# A minibinder against the helical surface of a Fis family regulator

The site on this Fis family transcriptional regulator from Paraburkholderia poses a problem of mixed chemistry. Its helices display leucine, phenylalanine and methionine side chains among carboxylates, arginines, glutamines and histidines. Covering the nonpolar surface is favorable, but any polar group stripped of water along the way needs a new partner.

Target sequence: MAKTIPFPQHKSTRARRNKAELLPMPRASAEDLALQVHLALASLRADGTQHDAQALLHAHVLAQSIAGAGYGALTPEQVRCADEAILACFARGGAEDDWRLDDAQFEAVKAIVSVYDHQLQSAPFWVLAEASERLERMRTGEARQPMRKRA

Starting binder sequence: MRRLRRVLAEFAREAAEYLRRNGRAVSFGALRIIIEAEAIEEAGEEPTDEQIRRLEELAEDFIREYRRR

Predicted structure:
């Protein structure tokens, strides 16, 4: 069963942010989340499952949202290559139940995971919380965000 | 669940092919459809015909928008 990203509960009011939310999440929490994503990536080289692919899909979506808020940098090429790798992974996995990444796909996703790992360590908690809320709205079918094109 | 998985796999394949051919990012559009399908699977219930139709319609709209280029 696929799992959503286990971010801490968002606690701020909409009009104000307390000072704790301007800081990154606790270091141990950030390290735990990053480890989960690195382990999922490693698993997709061998015996990975749909669950691992979903973790990487979620990390990719979150990384883009966090970068869009100004924390961490993703080039259009990195985004495109990771999009291709993840879509191909889901196409093959769904058709054949084989979720493995080839060498090029692995490198494309690894680049995103590296940015995400840094974002977890350094981005303010409120940025992470907002990205997580956006992902949750996508899961419920409530997101109506226009597609953004980047060259 | 087999219907949902089939729809997802076909969509992901079509999207990947179009992405490769056109060299453009499709991050939220294509990925959103996959994320919605995952949420339906995670709920553990047999997807309704409406849920399947909604995903098929979103996938068709996405591909149509791409072909206009």
């Amino acid at each position: 069963m696929a799992k959503t990203i286990p971010f801490p509960q968002h606690k701020s009011t909409r009009a104000r942010r307390n000072k704790a939310e301007l800081l990154p999440m606790p270091r141990a929490s950030a390290e735990d989340l990053a480890l989960q994503v690195h382990l999922a990536l490693a698993s997709l080289r061998a015996d990975g499952t749909q669950h691992d692919a979903q973790a990487l899909l979620h990390a990719h979506v979150l990384a883009q949202s966090i970068a869009g808020a100004g924390y961490g940098a993703l080039t259009p090429e990195q985004v495109r290559c990771a999009d291709e790798a993840i879509l191909a992974c889901f196409a093959r996995g769904g058709a054949e139940d084989d979720w493995r990444l080839d060498d090029a796909q692995f490198e494309a996703v690894k680049a995103i995971v590296s940015v995400y790992d840094h974002q977890l360590q350094s981005a303010p908690f409120w940025v992470l919380a907002e990205a997580s809320e956006r992902l949750e709205r996508m899961r419920t079918g409530e997101a109506r965000q226009p597609m953004r094109k980047r060259a | 669940m087999r219907r949902l998985r089939r729809v997802l796999a076909e969509f992901a394949r079509e999207a990947a092919e179009y992405l490769r051919r056109n060299g453009r990012a499709v991050s939220f559009g294509a990925l959103r459809i996959i994320i919605e399908a995952e949420a339906i699977e995670e709920a553990g219930e047999e997807p309704t015909d409406e849920q399947i139709r909604r995903l098929e319609e979103l996938a068709e709209d996405f591909i149509r928008e791409y072909r206009r280029r």

Every verdict on binding here comes from a prediction of the interface, and the structures too are computed rather than measured.

The binder has 69 residues in three helices. At the start, helix 1 lies along target residues Arg80 to Ala95, helix 2 reaches the surface around target Leu57 and Met138, and helix 3 stays mostly clear. Each trial modifies, and is compared with, the best design so far, called the reference. Substitutions always name binder residues.

## The contact face of helices 1 and 2

Trial 1 combines p.Leu8Phe, p.Ala12Phe and p.Leu31Tyr. Leu8 grazes target Phe90, Ala12 rests on target Leu87, Phe90 and Ala91, and Leu31 meets target Leu57 and Val61. Predicted affinity falls sharply, and the binder can no longer be placed reliably. The new rings may crowd the interface, but none can be blamed individually.

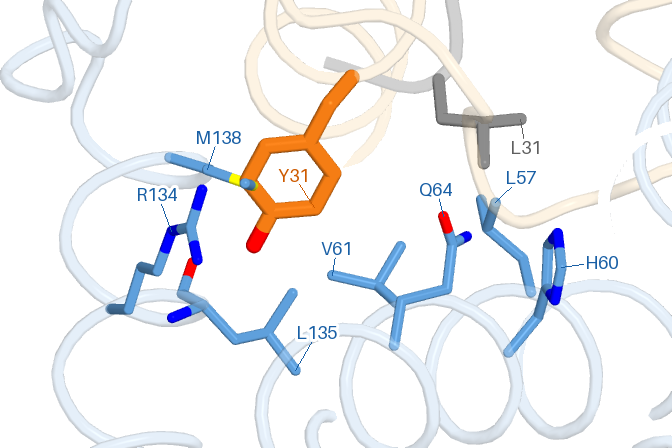
Binder p.Leu31Tyr overlaid on the reference pose near target Leu57, Val61 and Leu135, with the old side chain gray, the new one orange and target residues blue. In every panel, a dashed line is a polar contact in that particular model; a bond that most other predictions lack is treated as absent in the text.

Trial 2 makes p.Arg5His, p.Arg32Trp and p.Phe62Ile. Arg5 lies against target Gly94 and Arg32 against target Met138, while Phe62 has no lasting contact with the target. The variant underperforms badly in silico and yields no dependable binding geometry. Either altered contacts or disturbed packing within the binder could be responsible.

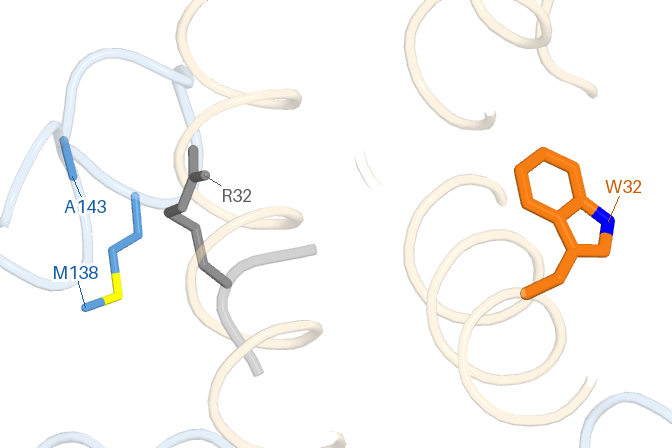
Binder p.Arg32Trp overlaid on the reference pose beside target Met138 and Ala143.

Trial 3 brings together p.Ala12Phe, p.Leu19Arg and p.Ser27Met. Ala12 sits on the target's Leu87, Phe90 and Ala91 patch, Leu19 lies among target Arg80, Asp83 and Glu84, and Ser27 has no regular partner. Predicted affinity rises, and all three substitutions enter the reference.

Phe12 covers the same patch with a larger surface, Arg19 forms salt bridges with target Asp83 and Glu84, and Met27 reaches target Asp83 and Leu87. The binder also shifts, giving up the backbone hydrogen bond from its Val26 to target Asp83. Better burial and charge pairing are both plausible causes, which this trial cannot separate.

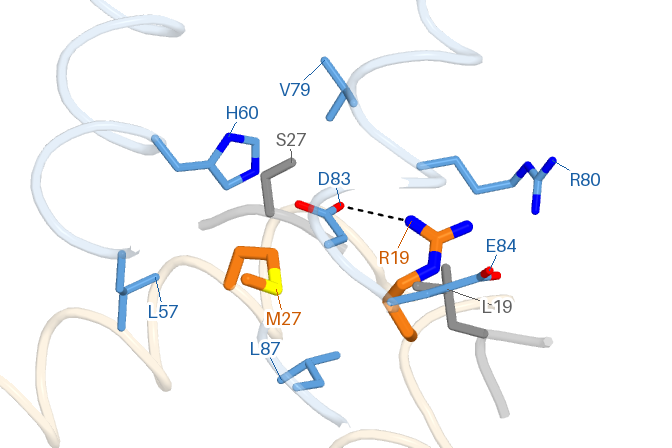
Binder p.Leu19Arg and p.Ser27Met with target Arg80, Asp83, Glu84 and Leu87.

Trial 4 tests p.Glu41Leu, at a glutamate that only brushes target Gln50 in this reference. Predicted affinity is far lower, and the binder's placement becomes uncertain. So faint a contact does not explain the loss, though a nonpolar side chain may be ill suited to this polar edge.

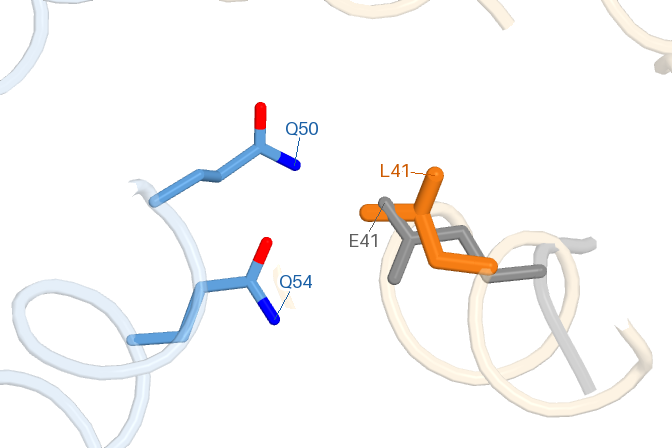
Binder p.Glu41Leu superposed on the reference pose near target Gln50 and Gln54.

Trial 5 introduces p.Ala9Trp, p.Ile35Tyr and p.Glu41Thr. Ala9 contacts target Gly94 and Ala95, Ile35 leans on target Arg139, and Glu41 skims target Gln50. The combination underperforms in silico. Trp9 adds target Ala91 to its contacts and Tyr35 hydrogen bonds to target His58, while Thr41 loses touch with the target. Added contacts evidently need not improve a design, although the change at 41 could be masking a benefit elsewhere.

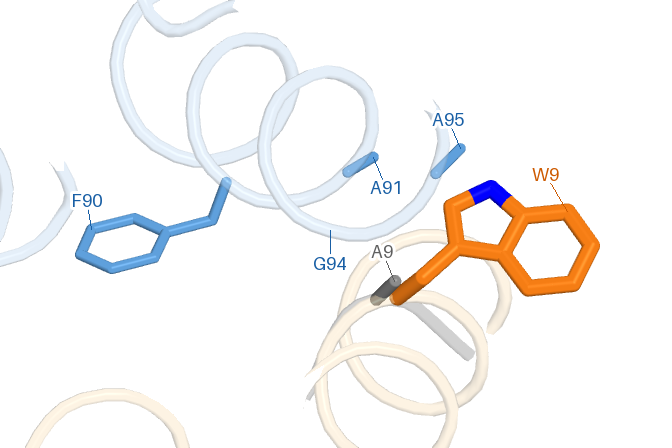
Binder p.Ala9Trp beside target Ala91, Gly94 and Ala95.

## Around target Leu87

Trial 6 makes p.Ala16Leu, where the alanine touches only target Leu87. The substitution is predicted to boost binding and is carried forward. Leu16 spans target Glu84, Leu87 and Ala88, probably filling space that a methyl group leaves open. The pose adjusts too, bringing binder Glu38 against target Gln54 and into a salt bridge with target Arg139, so part of the gain may arise at a distance.

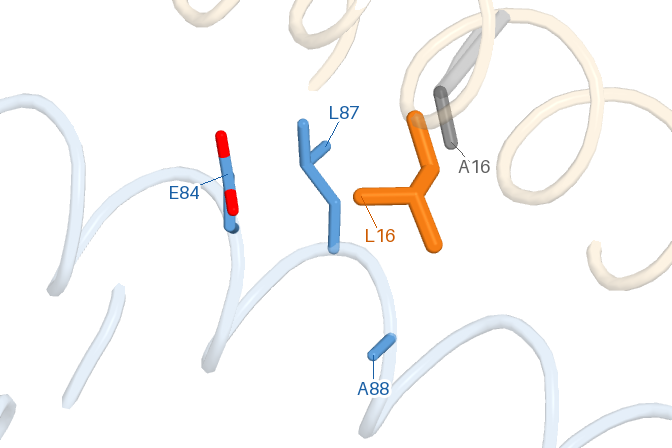
Binder p.Ala16Leu with target Glu84, Leu87 and Ala88.

Trial 7 combines p.Leu16Tyr, p.Val26Ala and p.Glu41Asp. Leu16 holds the contacts just described, Val26 rests on target Leu87, and Glu41 now hydrogen bonds to target Gln50. Predicted affinity falls steeply. In a shifted pose, Tyr16 misses target Glu84, Ala26 scarcely reaches Leu87, and Asp41 makes no lasting contact. Aspartate keeps the charge but is a methylene shorter, so reach may matter, though any of the three changes could dominate.

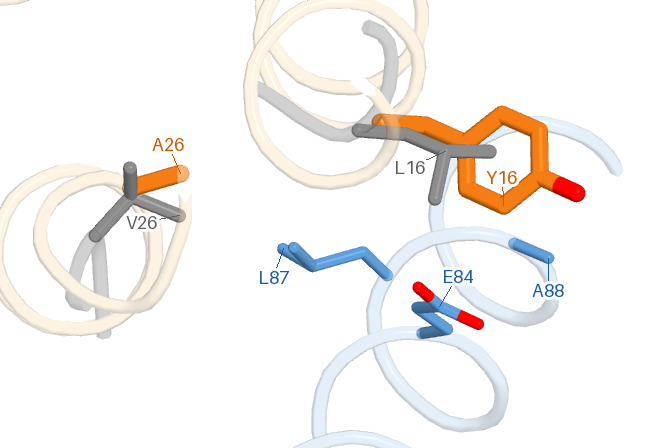
Binder p.Leu16Tyr and p.Val26Ala around target Glu84, Leu87 and Ala88.

## Along helix 2 and out to helix 3

Trial 8 is p.Ile34Leu, at a residue nestled among target Gln54, Leu57 and Phe90. Predicted affinity is lower. Leucine keeps these neighbors, but binder Glu38 no longer lies against target Gln54, and binder Glu41 loses its hydrogen bond to target Gln50. Moving the side chain's branch point may subtly change how the helix seats.

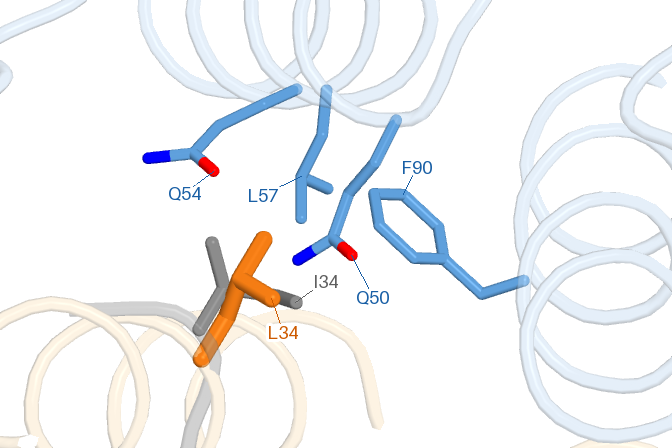
Binder p.Ile34Leu among target Gln50, Gln54, Leu57 and Phe90.

Trial 9 reverses a charge with p.Glu41Lys, replacing the hydrogen bond partner of target Gln50. This is predicted to diminish binding greatly, and no trustworthy complex emerges. Taken with the leucine, threonine and aspartate variants, it suggests that this position needs a carboxylate with glutamate's reach.

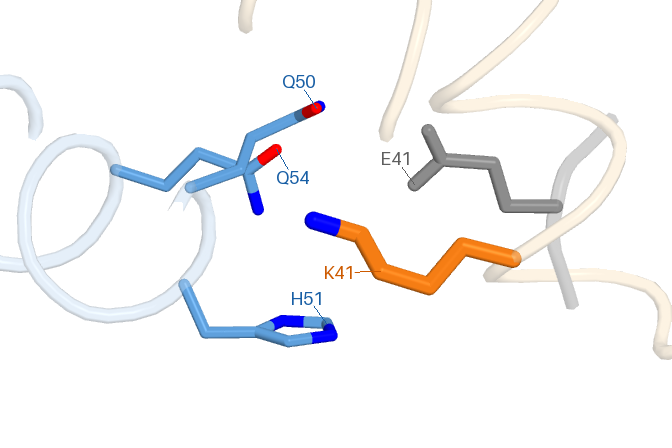
Binder p.Glu41Lys overlaid on the reference pose near target Gln50, His51 and Gln54.

In trial 10, p.Phe28Pro replaces a ring that lies on target Met138. The variant underperforms severely in silico, leaving the binding mode unresolved. Proline removes the aromatic surface and restricts the backbone, and either could unsettle the start of helix 2.

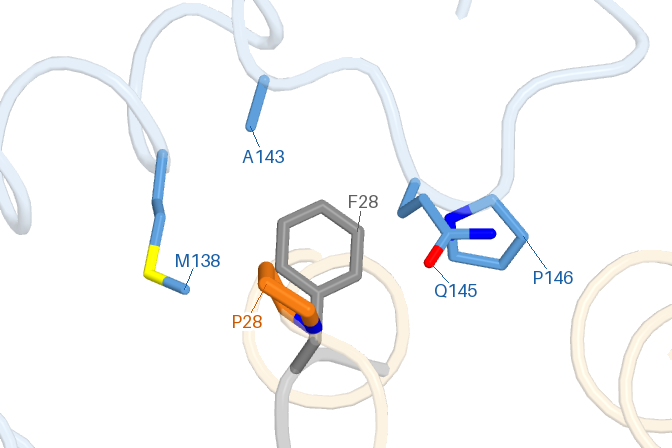
Binder p.Phe28Pro superposed on the reference pose with target Met138, Ala143 and Pro146.

Trial 11 makes p.Arg68Asp near the end of helix 3, where the arginine has no consistent target partner. Predicted affinity is essentially unchanged, and the reference keeps Arg68. Asp68 meets target Lys149, but an exposed contact between chain ends is probably worth little.

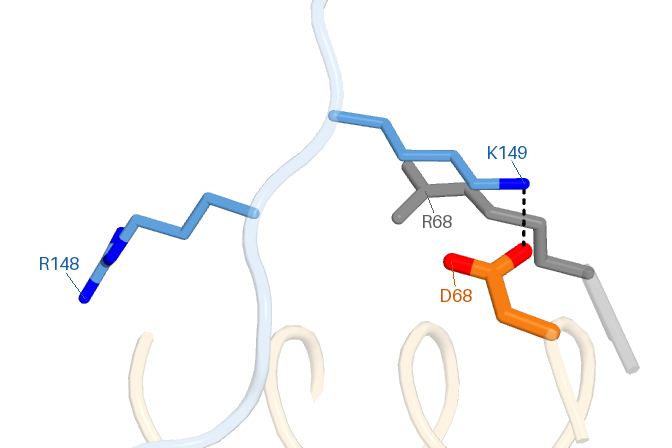
Binder p.Arg68Asp near target Arg148 and Lys149.

Trial 12 joins p.Phe28Leu, p.Glu38Tyr and p.Glu65Ile. Phe28 contacts target Met138, Glu38 has a hydrogen bond to target Gln54 and a salt bridge to target Arg139, and Glu65 is off the interface. Predicted affinity is much lower. Leu28 still meets Met138 and Ile65 stays clear, while Tyr38 lies against target His51 and Gln54 without either polar link. Losing those links is a plausible cause, but it is not tested alone.

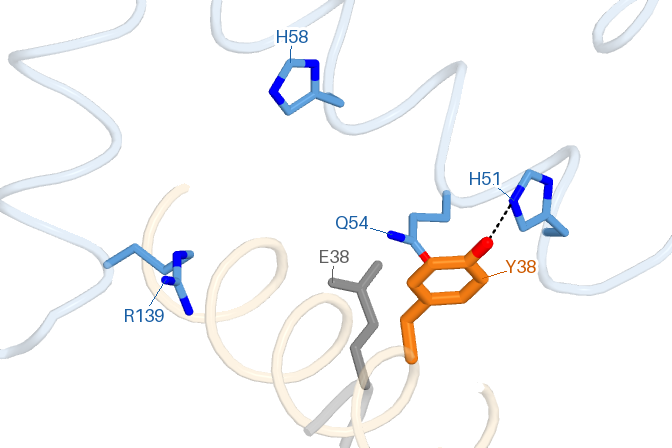
Binder p.Glu38Tyr with target His51, Gln54, His58 and Arg139.

Trial 13 puts p.Ile34Ser into the site lined by target Gln54, Leu57 and Phe90. Predicted affinity falls a long way, and the model cannot settle on a placement. A small hydroxyl side chain presumably leaves this largely nonpolar surface poorly covered.

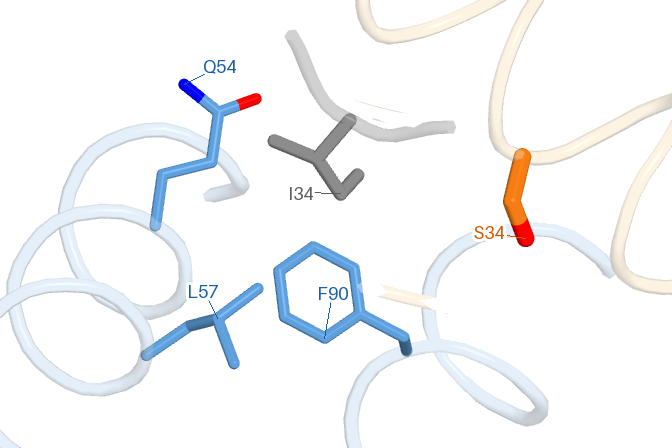
Binder p.Ile34Ser overlaid on the reference pose among target Gln54, Leu57 and Phe90.

## The target helix from Arg80 to Ala91

Trial 14 tests p.Arg19His. In this reference, the arginine runs along target Arg80, Asp83 and Leu87 and forms a salt bridge with Asp83. The substitution is predicted to diminish binding. His19 hydrogen bonds to the backbone of target Arg80 and touches Glu84 and Leu87, but the salt bridge is gone. Histidine, shorter and mostly neutral, seems an incomplete replacement.

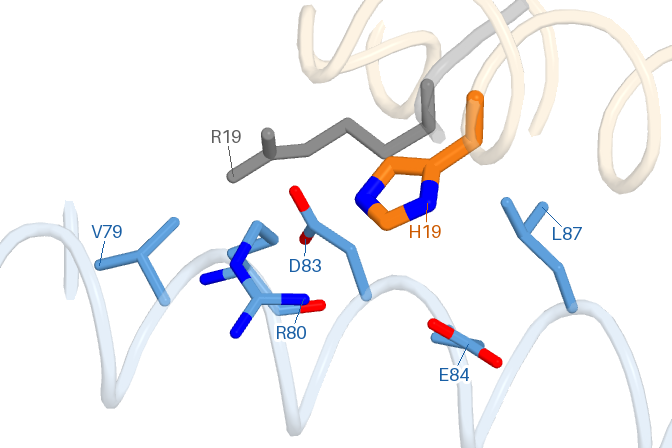
Binder p.Arg19His beside target Arg80, Asp83, Glu84 and Leu87.

Trial 15 combines p.Leu16Trp, p.Met27Leu and p.Glu65Trp. Leu16 covers target Glu84, Leu87 and Ala88, Met27 lies along target Asp83, Ile86 and Leu87, and Glu65 has no partner on the target. This variant underperforms by a wide margin in silico, with no reliable structure to inspect. Excess bulk at 16 would fit the earlier tyrosine result, but both aromatics arrive with other changes.

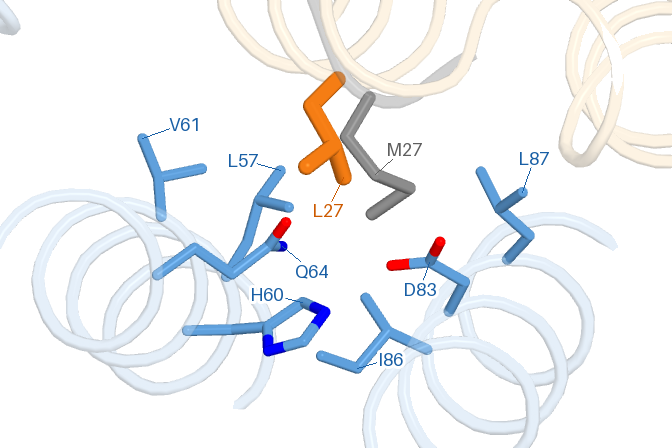
Binder p.Met27Leu with target Asp83, Ile86 and Leu87.

Trial 16 restores the starting residue through p.Arg19Leu, replacing the side chain paired with target Asp83. Predicted affinity falls markedly. Leu19 touches target Asp83, Glu84 and Leu87 but offers the acids no countercharge. This isolates the value of arginine and suggests why histidine, which can at least hydrogen bond, costs less.

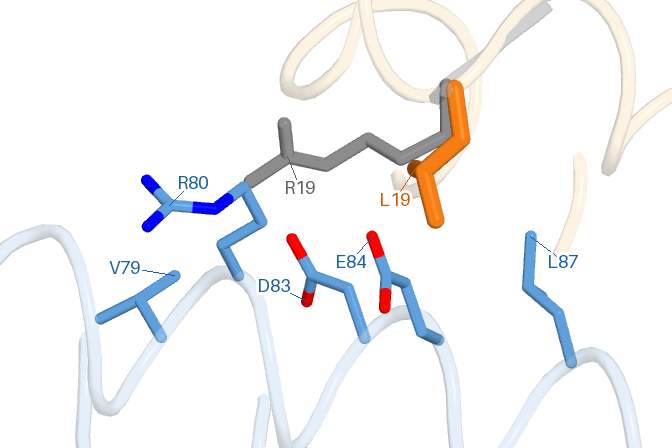
Binder p.Arg19Leu facing target Asp83, Glu84 and Leu87.

Trial 17 is another reversion, p.Phe12Ala, at the ring covering target Leu87, Phe90 and Ala91. Predicted affinity is far lower. Alanine touches the same residues, and binder Ala9 and Ala15 even gain contacts. The ring's contribution therefore probably lies in how thoroughly it buries the patch.

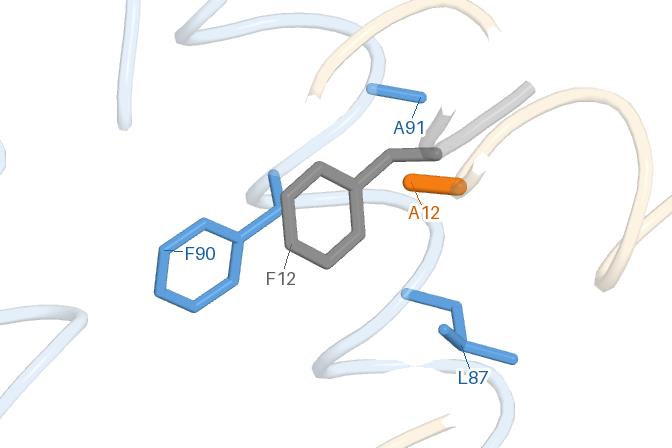
Binder p.Phe12Ala over target Leu87, Phe90 and Ala91.

## Beside target Gln50 and Gln54

Trial 18 makes p.Ala37Val, at an alanine with no persistent target contact. The variant outperforms the reference in silico and replaces it. Val37 only grazes target Gln50 and Gln54, while binder Glu38 ceases to lie against Gln54. These contacts do not readily explain the gain.

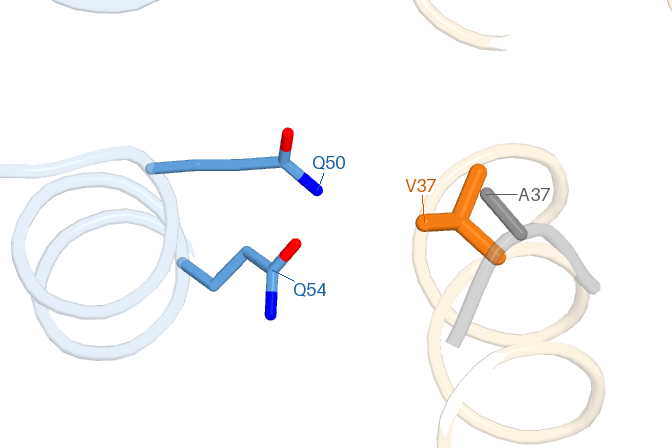
Binder p.Ala37Val next to target Gln50 and Gln54.

Trial 19 repeats p.Ile34Leu with Val37 in place, the isoleucine still contacting target Gln54, Leu57 and Phe90. Predicted affinity falls again. Leucine retains those partners, but the losses elsewhere include the salt bridge from binder Arg20 to target Glu84 and the hydrogen bond from binder Glu38 to target His58. In both backgrounds, isoleucine's shape appears to help align polar contacts beyond its own site.

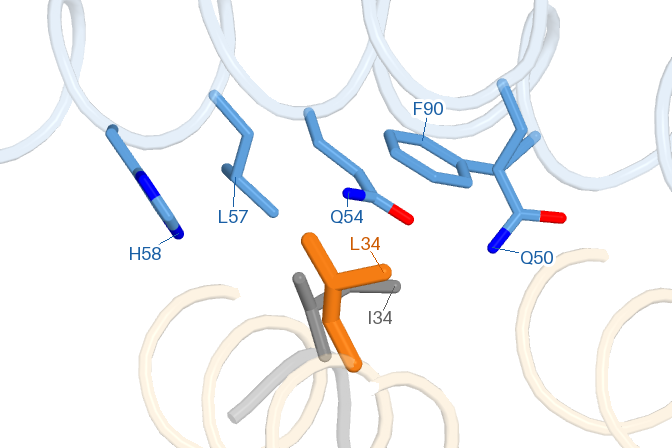
Binder p.Ile34Leu with target Gln54, Leu57, His58 and Phe90.

## The whole interface

The best design is that of trial 18, carrying p.Ala12Phe, p.Ala16Leu, p.Leu19Arg, p.Ser27Met and p.Ala37Val. Its predicted affinity is far higher than that of the starting binder, and its interface is modelled with confidence.

Final binder sequence: MRRLRRVLAEFFREALEYRRRNGRAVMFGALRIIIEVEAIEEAGEEPTDEQIRRLEELAEDFIREYRRR

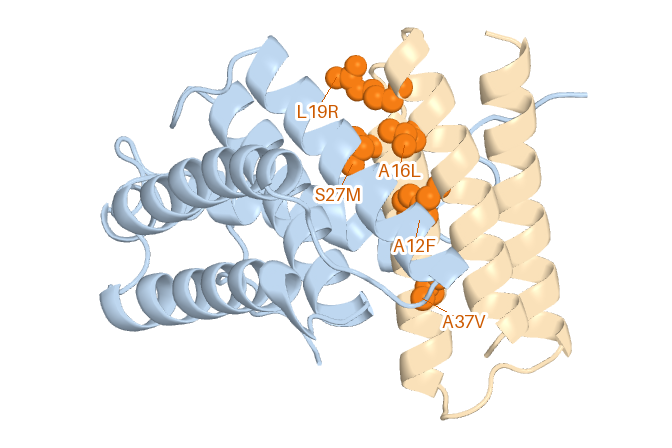
The final complex, with the target pale blue, the binder pale orange and side chains that differ from the start as orange spheres.

The predictions favor a binder that covers target Leu87 and Phe90 with well-fitted nonpolar side chains: an aromatic ring at binder position 12, leucine at 16, and isoleucine rather than leucine or serine at 34. Binder Met27 joins this cluster, although its own contribution is never isolated, and valine is preferred to alanine at 37. Binder Phe28 and Leu31 extend the nonpolar cover to target Met138.

Around that center, the predictions favor long, charged side chains. Binder Arg19 pairs with target Asp83, binder Glu38 with target His58 and Arg139, and binder Glu41 with target Gln50 and His51. They argue against removing the charge at 19, replacing glutamate at 41 or putting proline at 28, and, more tentatively, against large aromatics at 16, 31 and 38.